# An antibody Fv against a bacterial DUF1330 domain-containing protein

The starting design is an antibody Fv that sits on a mostly helical face of its target, a bacterial DUF1330 domain-containing protein. All structures and binding outcomes here are computed predictions, and none comes from an experiment.

Target: MAAYFIVDIEVNDPQMYEEYRKLVGPTLERYGGKFLARGGATETIEGDWRPKRLVMLEFEDADQFKRWYYSPEYSEAREIRFKASSARAILVEGIVEGI

Starting design: VH: QVQLVQSGAEVKKPGASVKVSCKASGYTFTGYTMHWVRQAPGQGLEWMGYIFPIDGTTKYHQNFKDRVTMTRDTSISTAYMELSRLRSDDTAVYYCARASYPLGGSHLMEYWGQGTTVTVSS VL: DIVMSQSPSSLSASVGDRVTITCKSSQSLYHSILKSNKLAWYQQKPGKSPKLLIYWADKRASGVPDRFSGSGSGTDFTLTISSLQPEDFATYYCQQTLKGSTFGQGTKLEIK

A model of the two together, with the target as the first chain:
Amino acid sequence: MAAYFIVDIEVNDPQMYEEYRKLVGPTLERYGGKFLARGGATETIEGDWRPKRLVMLEFEDADQFKRWYYSPEYSEAREIRFKASSARAILVEGIVEGI
Amino acid sequence: QVQLVQSGAEVKKPGASVKVSCKASGYTFTGYTMHWVRQAPGQGLEWMGYIFPIDGTTKYHQNFKDRVTMTRDTSISTAYMELSRLRSDDTAVYYCARASYPLGGSHLMEYWGQGTTVTVSS
Amino acid sequence: DIVMSQSPSSLSASVGDRVTITCKSSQSLYHSILKSNKLAWYQQKPGKSPKLLIYWADKRASGVPDRFSGSGSGTDFTLTISSLQPEDFATYYCQQTLKGSTFGQGTKLEIK
Repeated sequence: MAAYFIVDIEVNDPQMYEEYRKLVGPTLERYGGKFLARGGATETIEGDWRPKRLVMLEFEDADQFKRWYYSPEYSEAREIRFKASSARAILVEGIVEGI
Repeated sequence: QVQLVQSGAEVKKPGASVKVSCKASGYTFTGYTMHWVRQAPGQGLEWMGYIFPIDGTTKYHQNFKDRVTMTRDTSISTAYMELSRLRSDDTAVYYCARASYPLGGSHLMEYWGQGTTVTVSS
Repeated sequence: DIVMSQSPSSLSASVGDRVTITCKSSQSLYHSILKSNKLAWYQQKPGKSPKLLIYWADKRASGVPDRFSGSGSGTDFTLTISSLQPEDFATYYCQQTLKGSTFGQGTKLEIK
């Protein structure tokens, strides 16, 4: 079943974060990650959650997400993101697909 | 708490092989690169290579690439380093070390095993 | 490989002293995207595994006392221990993490 990586990012160094953005794309292509949202506008519907920059990624399954997230290739880019920003992130399992 | 527990001391003859194990606990084993580093008596630290446990991808230092094999068994959270065609100058303490994600990329080593003494003598 | 050279090879000091240990790399360790030097420092006591002290040349790892500080850039780096404590007598290693991993030969700090 699909897995969704949801990241609420506060960018502290925009120039460094932009360099990260250039590096992440090739790693996602290699591991089959797909953007569903990439810093689009958000509206708070309930509660007090106000995302700064919300990113949503889709992977074929949780194992494929883990292959990407922990890969040596993404790990080098992730170091840059961690220095350029702070984030809260979760992995969410999707619904079971029929047939 | 993160723990890396290595196999016991080994005594080998020149030309033999040694396989050192490193059992991990206290974290998701497949989520971090595992490095191997050795230290000859009275000498400094020498990086040998790493394994990425989720897929078994390895990178070896050129000084060892012809003699070292790094493997893992994810079902028991254990990494292995095998060094073949041993010479007397392979006498050293061998360490496993886990990468420090996210602090400093894949080569920063925050957690270390206790070390395994390998003695190669005639 | 990037060659890492430490000096001195050993030194003797007393509790309360300030010491500096230097590390020189054969190539710049500056990472232009990170705007940081990819250099780490480790402490190793006899019979023990190394312990991470410093990363990115000047950042203390969690739980490392503030008497340890790192500085330098490019090819020249320094570990400083202000006001030595009895537990600080050990061997210290620098490590580059820019291209693979290479350690310096170590600096042994002994009680005078």

Numbering is sequential along each chain. Heavy-chain Phe52 and Ile54 cover target Lys66, Arg67 and Tyr70 through Pro72, while CDR-H3 reaches target Arg78 and Phe82. The light chain gathers around target Glu79, Ile80 and Lys83 and extends to Met16, Glu19 and Glu76. Each mutant is built on and compared with the current lead, initially this design.

## The heavy-chain loops, from target Tyr70 to Phe82

Heavy-chain Tyr101Arg replaces a ring that lies against target Arg78. The substitution is predicted to be deleterious and is dropped. No reliable pose emerges, so any explanation is tentative, but this version of the loop may hold the two arginines unfavorably close.

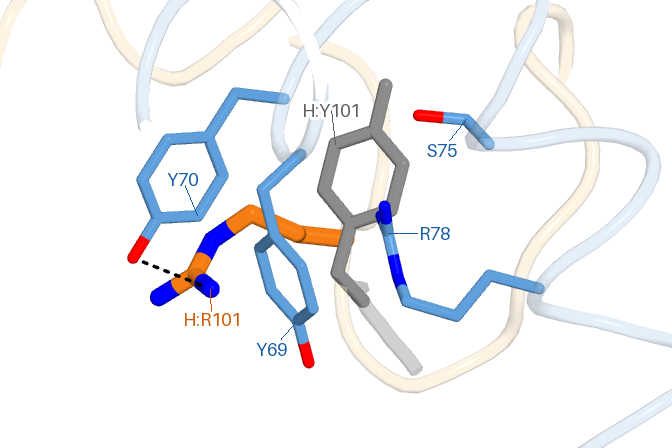
Heavy-chain Tyr101Arg is shown with the old side chain in gray, the new one in orange, and target Tyr69, Tyr70, Ser75 and Arg78 in blue. These views use one predicted model apiece and draw its polar contacts as dashes; the description keeps to bonds found in a majority of the models.

Heavy-chain Pro102Glu puts an acid where proline rests on target Phe82. It is predicted to be neutral, and the current lead stands. Glutamate only grazes Phe82, and light-chain Lys38 loses its salt bridge to target Glu76, suggesting that neither contact is essential.

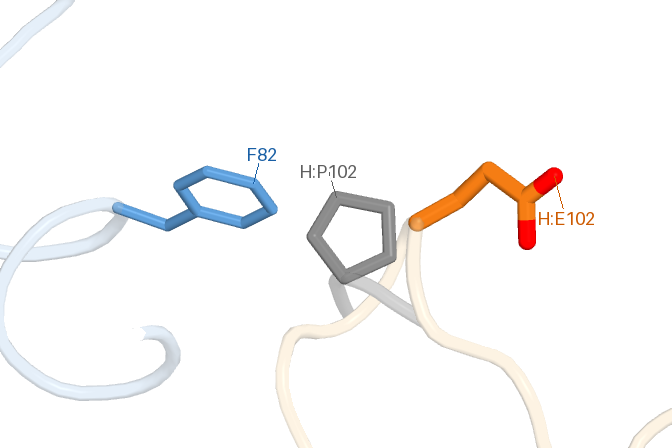
Heavy-chain Pro102Glu is shown beside target Phe82.

Heavy-chain Phe52Ile removes the ring spanning target Tyr70, Ser71 and Pro72. The mutant comes out about level in the prediction and is not adopted. Isoleucine keeps only Pro72, and the bridge to target Glu76 again disappears. Nonpolar cover for the proline may be this position's main job.

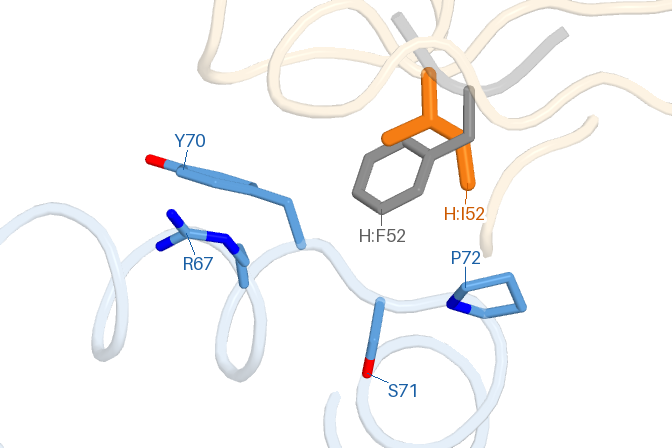
Heavy-chain Phe52Ile is shown with target Arg67, Tyr70, Ser71 and Pro72.

Heavy-chain Pro102Gly strips away the proline ring that meets target Phe82. This mutant is expected to be a stronger binder and becomes the current lead. Glycine merely brushes target Glu79 and Phe82, but CDR-H2 resettles: heavy-chain Phe52 trades target Tyr70 for Ser75, heavy-chain Ile54 picks up Tyr70, and heavy-chain Thr57 reaches Pro72. Light-chain Lys38 loses target Glu76, and light-chain Trp56 stops packing against Glu79. Since glutamate brings no gain here, glycine's small size or backbone freedom probably matters more than the removal of proline itself.

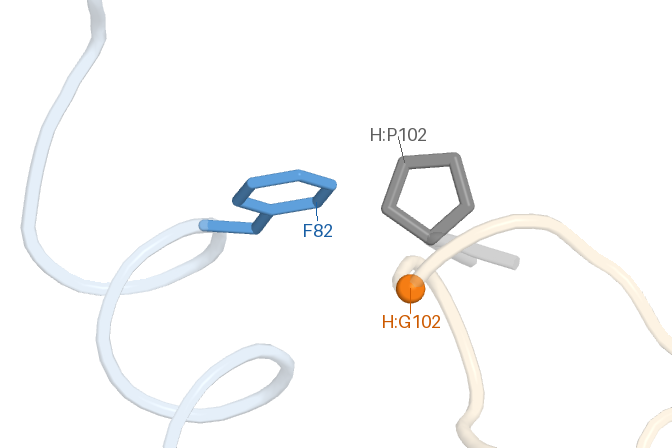
Heavy-chain Pro102Gly is shown beside target Phe82.

## Around target Glu79 and Pro72

Heavy-chain Leu103Asp + light-chain Trp56Leu alters a leucine that skims target Phe82 and a tryptophan that hydrogen-bonds to target Glu79 and lies against Lys83. The pair comes out far behind in the prediction, with no dependable pose. Leucine cannot supply the hydrogen bond, and aspartate adds negative charge near an acidic patch, but their effects cannot be separated.

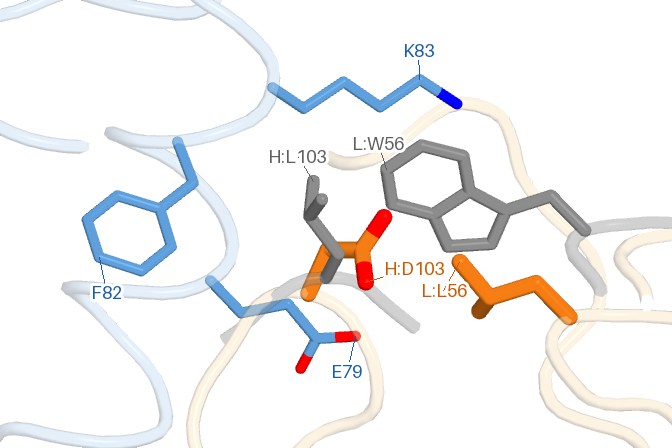
Heavy-chain Leu103Asp + light-chain Trp56Leu is shown with target Glu79, Phe82 and Lys83.

Light-chain Lys38Arg exchanges the lysine that forms a salt bridge with target Glu79 for another base. It is predicted to be strongly deleterious. The complex cannot be placed with confidence, but charge alone appears insufficient, perhaps because the broader guanidinium group does not fit.

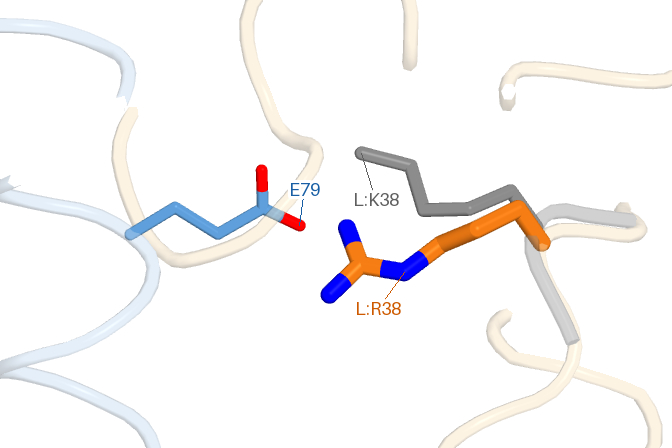
Light-chain Lys38Arg is laid onto the earlier design's pose beside target Glu79.

Heavy-chain Thr57Phe enlarges a side chain that touches target Pro72. The mutant is expected to be a much weaker binder. The ring finds no stable partner, heavy-chain Phe52 shifts from target Ser75 back to Tyr70, and heavy-chain Ile54 loses Tyr70. A salt bridge from light-chain Lys35 to target Asp13 also breaks, so the bulk may disturb how the whole Fv sits.

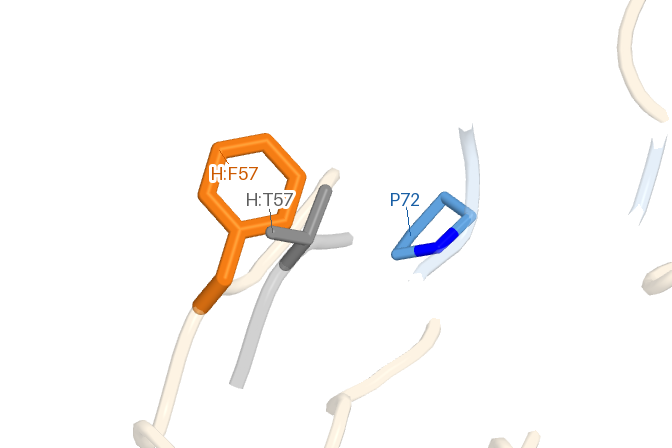
Heavy-chain Thr57Phe is shown beside target Pro72.

Light-chain Lys38Val puts a short nonpolar group in place of the lysine paired with target Glu79. It comes out far behind in the prediction and yields no trustworthy pose. Valine cannot form the salt bridge. Taken with the arginine result, this suggests that the site needs both the charge and the shape of lysine.

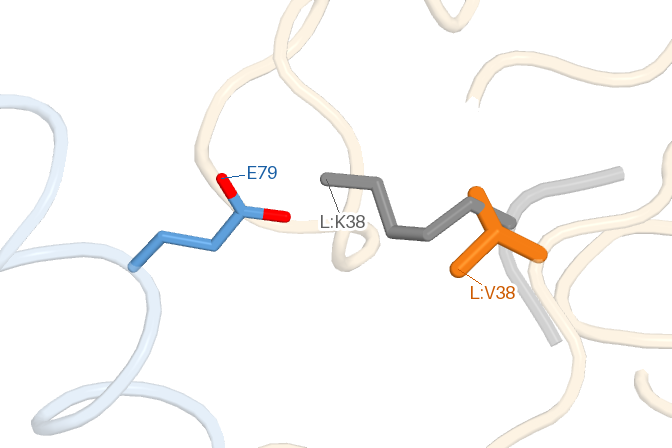
Light-chain Lys38Val is shown beside target Glu79.

## CDR-L1 at target Glu19 and Ile80

Light-chain Ile33Gly removes a side chain nestled against target Glu19 and Ile80. It is predicted to be deleterious, so the current lead still carries only heavy-chain Pro102Gly. Glycine scarcely reaches those residues or target Met16, and lost hydrophobic packing is the likely cost. CDR-H2 contacts also rearrange, with heavy-chain Tyr50 replacing Thr57 on target Pro72.

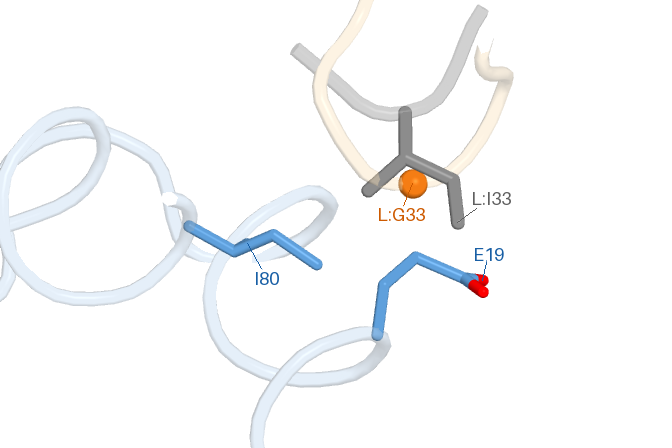
Light-chain Ile33Gly is shown with target Glu19 and Ile80.

## Along the target from Lys66 to Lys83

Heavy-chain Tyr101Arg + Ser106Leu changes both sides of CDR-H3. In the current lead, the tyrosine hydrogen-bonds to target Tyr69 and lies against Tyr69, Tyr70 and Phe82, while the serine has no lasting contact. The pair comes out ahead in the prediction, and both substitutions are carried forward.

Arginine packs against and hydrogen-bonds to target Tyr70 and makes a backbone hydrogen bond with Arg78. Leucine lightly touches target Ser75, and light-chain Trp56 regains its packing on Glu79. Tyr101Arg alone is predicted to be deleterious in the starting design, so its effect probably depends on heavy-chain Gly102, Leu106 or both. Neither new substitution can take sole credit.

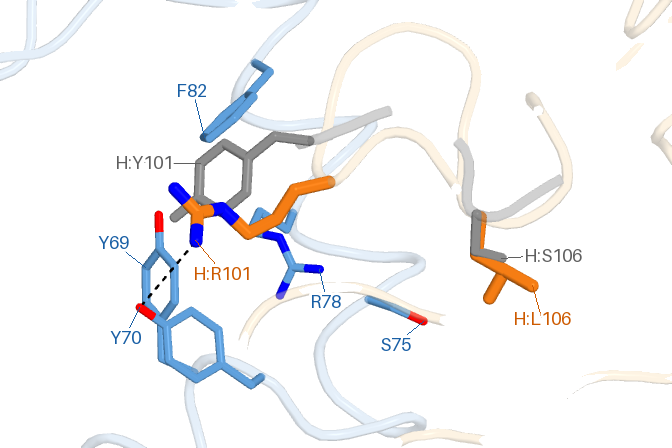
Heavy-chain Tyr101Arg + Ser106Leu is shown with target Tyr69, Tyr70, Ser75, Arg78 and Phe82.

Heavy-chain Ile54Thr + light-chain Leu34Gly changes two aliphatic residues. The isoleucine rests on target Lys66 and Arg67, while the leucine contacts target Glu79, Ile80 and Lys83 and has a backbone hydrogen bond with Lys83. A much weaker binder is expected, and no credible pose results. Both substitutions remove nonpolar surface that probably covers the carbon stems of charged target residues, and either could be responsible.

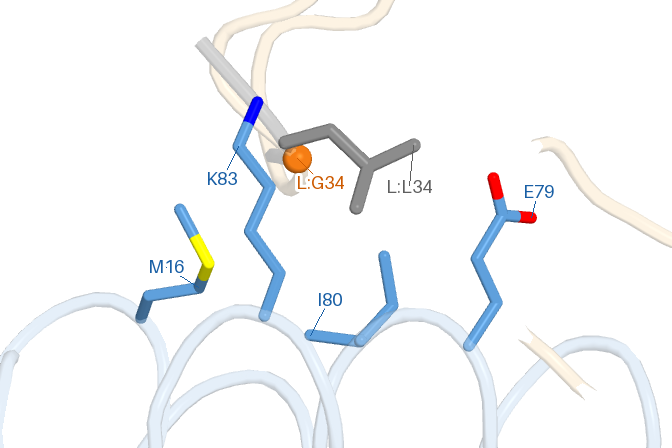
Light-chain Leu34Gly is shown with target Met16, Glu79, Ile80 and Lys83.

Heavy-chain Phe52His + Gly104Asn replaces the ring over target Tyr70, Ser71 and Pro72, along with a glycine just within reach of target Glu79. The combination is predicted to be strongly deleterious, and its pose is uncertain. Histidine may be too polar where isoleucine is tolerated, or asparagine may crowd CDR-H3.

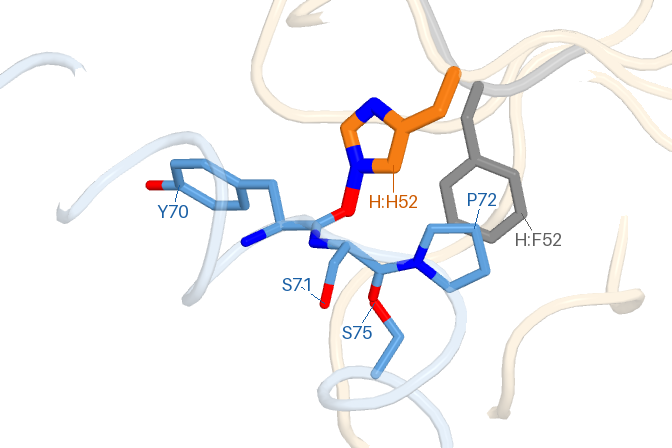
Heavy-chain Phe52His is shown with target Tyr70, Ser71, Pro72 and Ser75.

## The CDR-H1 and CDR-H3 surface

Heavy-chain Thr33Val swaps a hydroxyl for a methyl on a residue with no persistent target contact. It is predicted to be beneficial and joins the current lead. Valine settles against target Pro72, and light-chain His31 gains a hydrogen bond to target Glu76. Because size hardly changes, the gain plausibly comes from offering the proline ring a fully nonpolar neighbor.

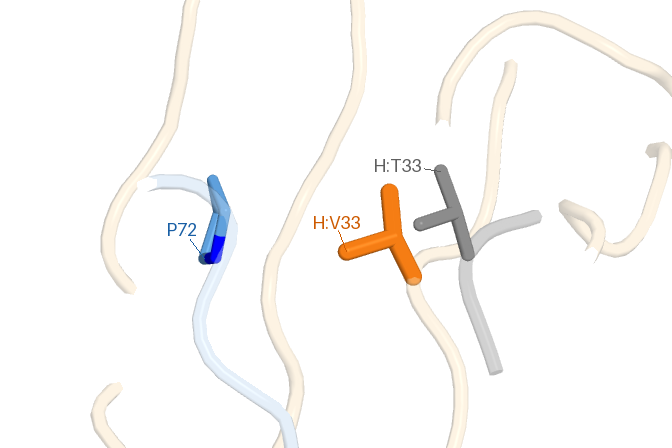
Heavy-chain Thr33Val is shown beside target Pro72.

Heavy-chain Gly104Tyr adds a ring to a residue whose backbone now hydrogen-bonds to target Glu79. The mutant comes out far behind in the prediction. Tyrosine makes only glancing contact with Glu79, heavy-chain Ile54 loses target Tyr70, and light-chain His31 loses Glu76, although light-chain Lys35 gains a salt bridge to target Asp13. A side chain here probably prevents the backbone's close approach.

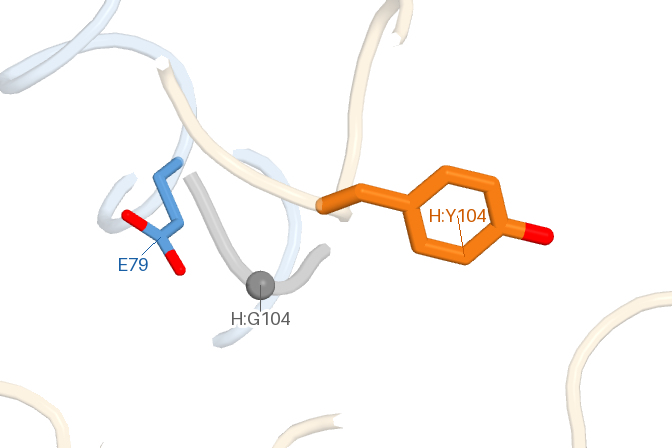
Heavy-chain Gly104Tyr is shown beside target Glu79.

Heavy-chain Arg101Asp reverses the charge of the residue that lies on target Tyr70 and shares a backbone hydrogen bond with Arg78. This mutant is expected to be a much weaker binder. Aspartate only skims target Phe82. Heavy-chain Gly104 and light-chain His31 lose their hydrogen bonds, and heavy-chain Ile54 loses target Tyr70. Aspartate likely lacks the reach of tyrosine or arginine and may be repelled by the target's nearby glutamates.

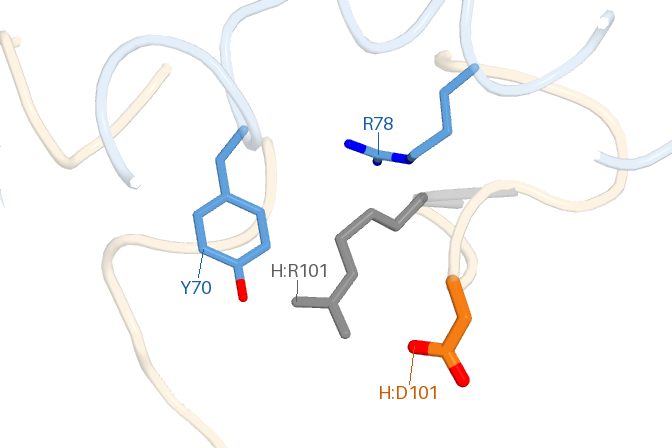
Heavy-chain Arg101Asp is shown with target Tyr70 and Arg78.

## The whole interface

The best design overall carries heavy-chain Thr33Val + Tyr101Arg + Pro102Gly + Ser106Leu with an unchanged light chain. It comes out far ahead of the start in the prediction, and its interface is modelled with confidence.

Final design: VH: QVQLVQSGAEVKKPGASVKVSCKASGYTFTGYVMHWVRQAPGQGLEWMGYIFPIDGTTKYHQNFKDRVTMTRDTSISTAYMELSRLRSDDTAVYYCARASRGLGGLHLMEYWGQGTTVTVSS VL: DIVMSQSPSSLSASVGDRVTITCKSSQSLYHSILKSNKLAWYQQKPGKSPKLLIYWADKRASGVPDRFSGSGSGTDFTLTISSLQPEDFATYYCQQTLKGSTFGQGTKLEIK

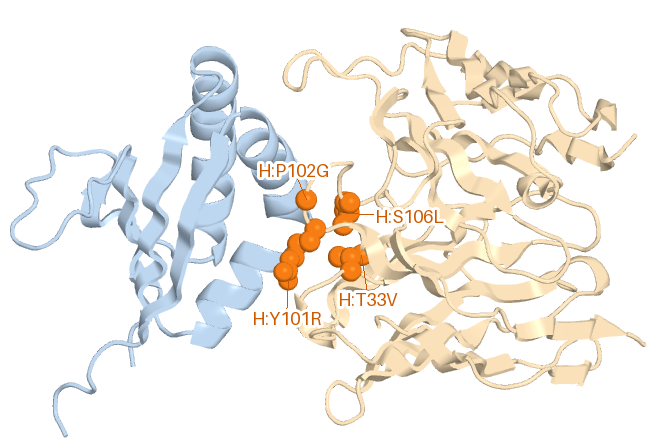
The final complex is shown with the target in pale blue, the binder in pale orange, and side chains that differ from the start as orange spheres.

The predictions favor nonpolar cover around target Pro72, supplied by heavy-chain Val33, Tyr50, Phe52 and Leu106, with Ile54 alongside on target Lys66, Arg67 and Tyr70. In CDR-H3, they favor glycine at 102 and 104, with the backbone of heavy-chain Gly104 and Gly105 bonding to target Glu79 and heavy-chain Leu103 covering Phe82. The long heavy-chain Arg101 suits target Tyr70 when accompanied by heavy-chain Gly102 and Leu106.

On the light chain, the predictions favor keeping Lys38 for target Glu79 and aliphatic Ile33 for target Ile80. Light-chain Leu34 and Trp56 also appear worth keeping, though that evidence comes from double mutants. The changes to avoid are aromatic bulk at heavy-chain 57 or 104, aspartate at heavy-chain 101, trimming the hydrophobic CDR-L1 side chains to glycine, and replacing light-chain Lys38, even with arginine.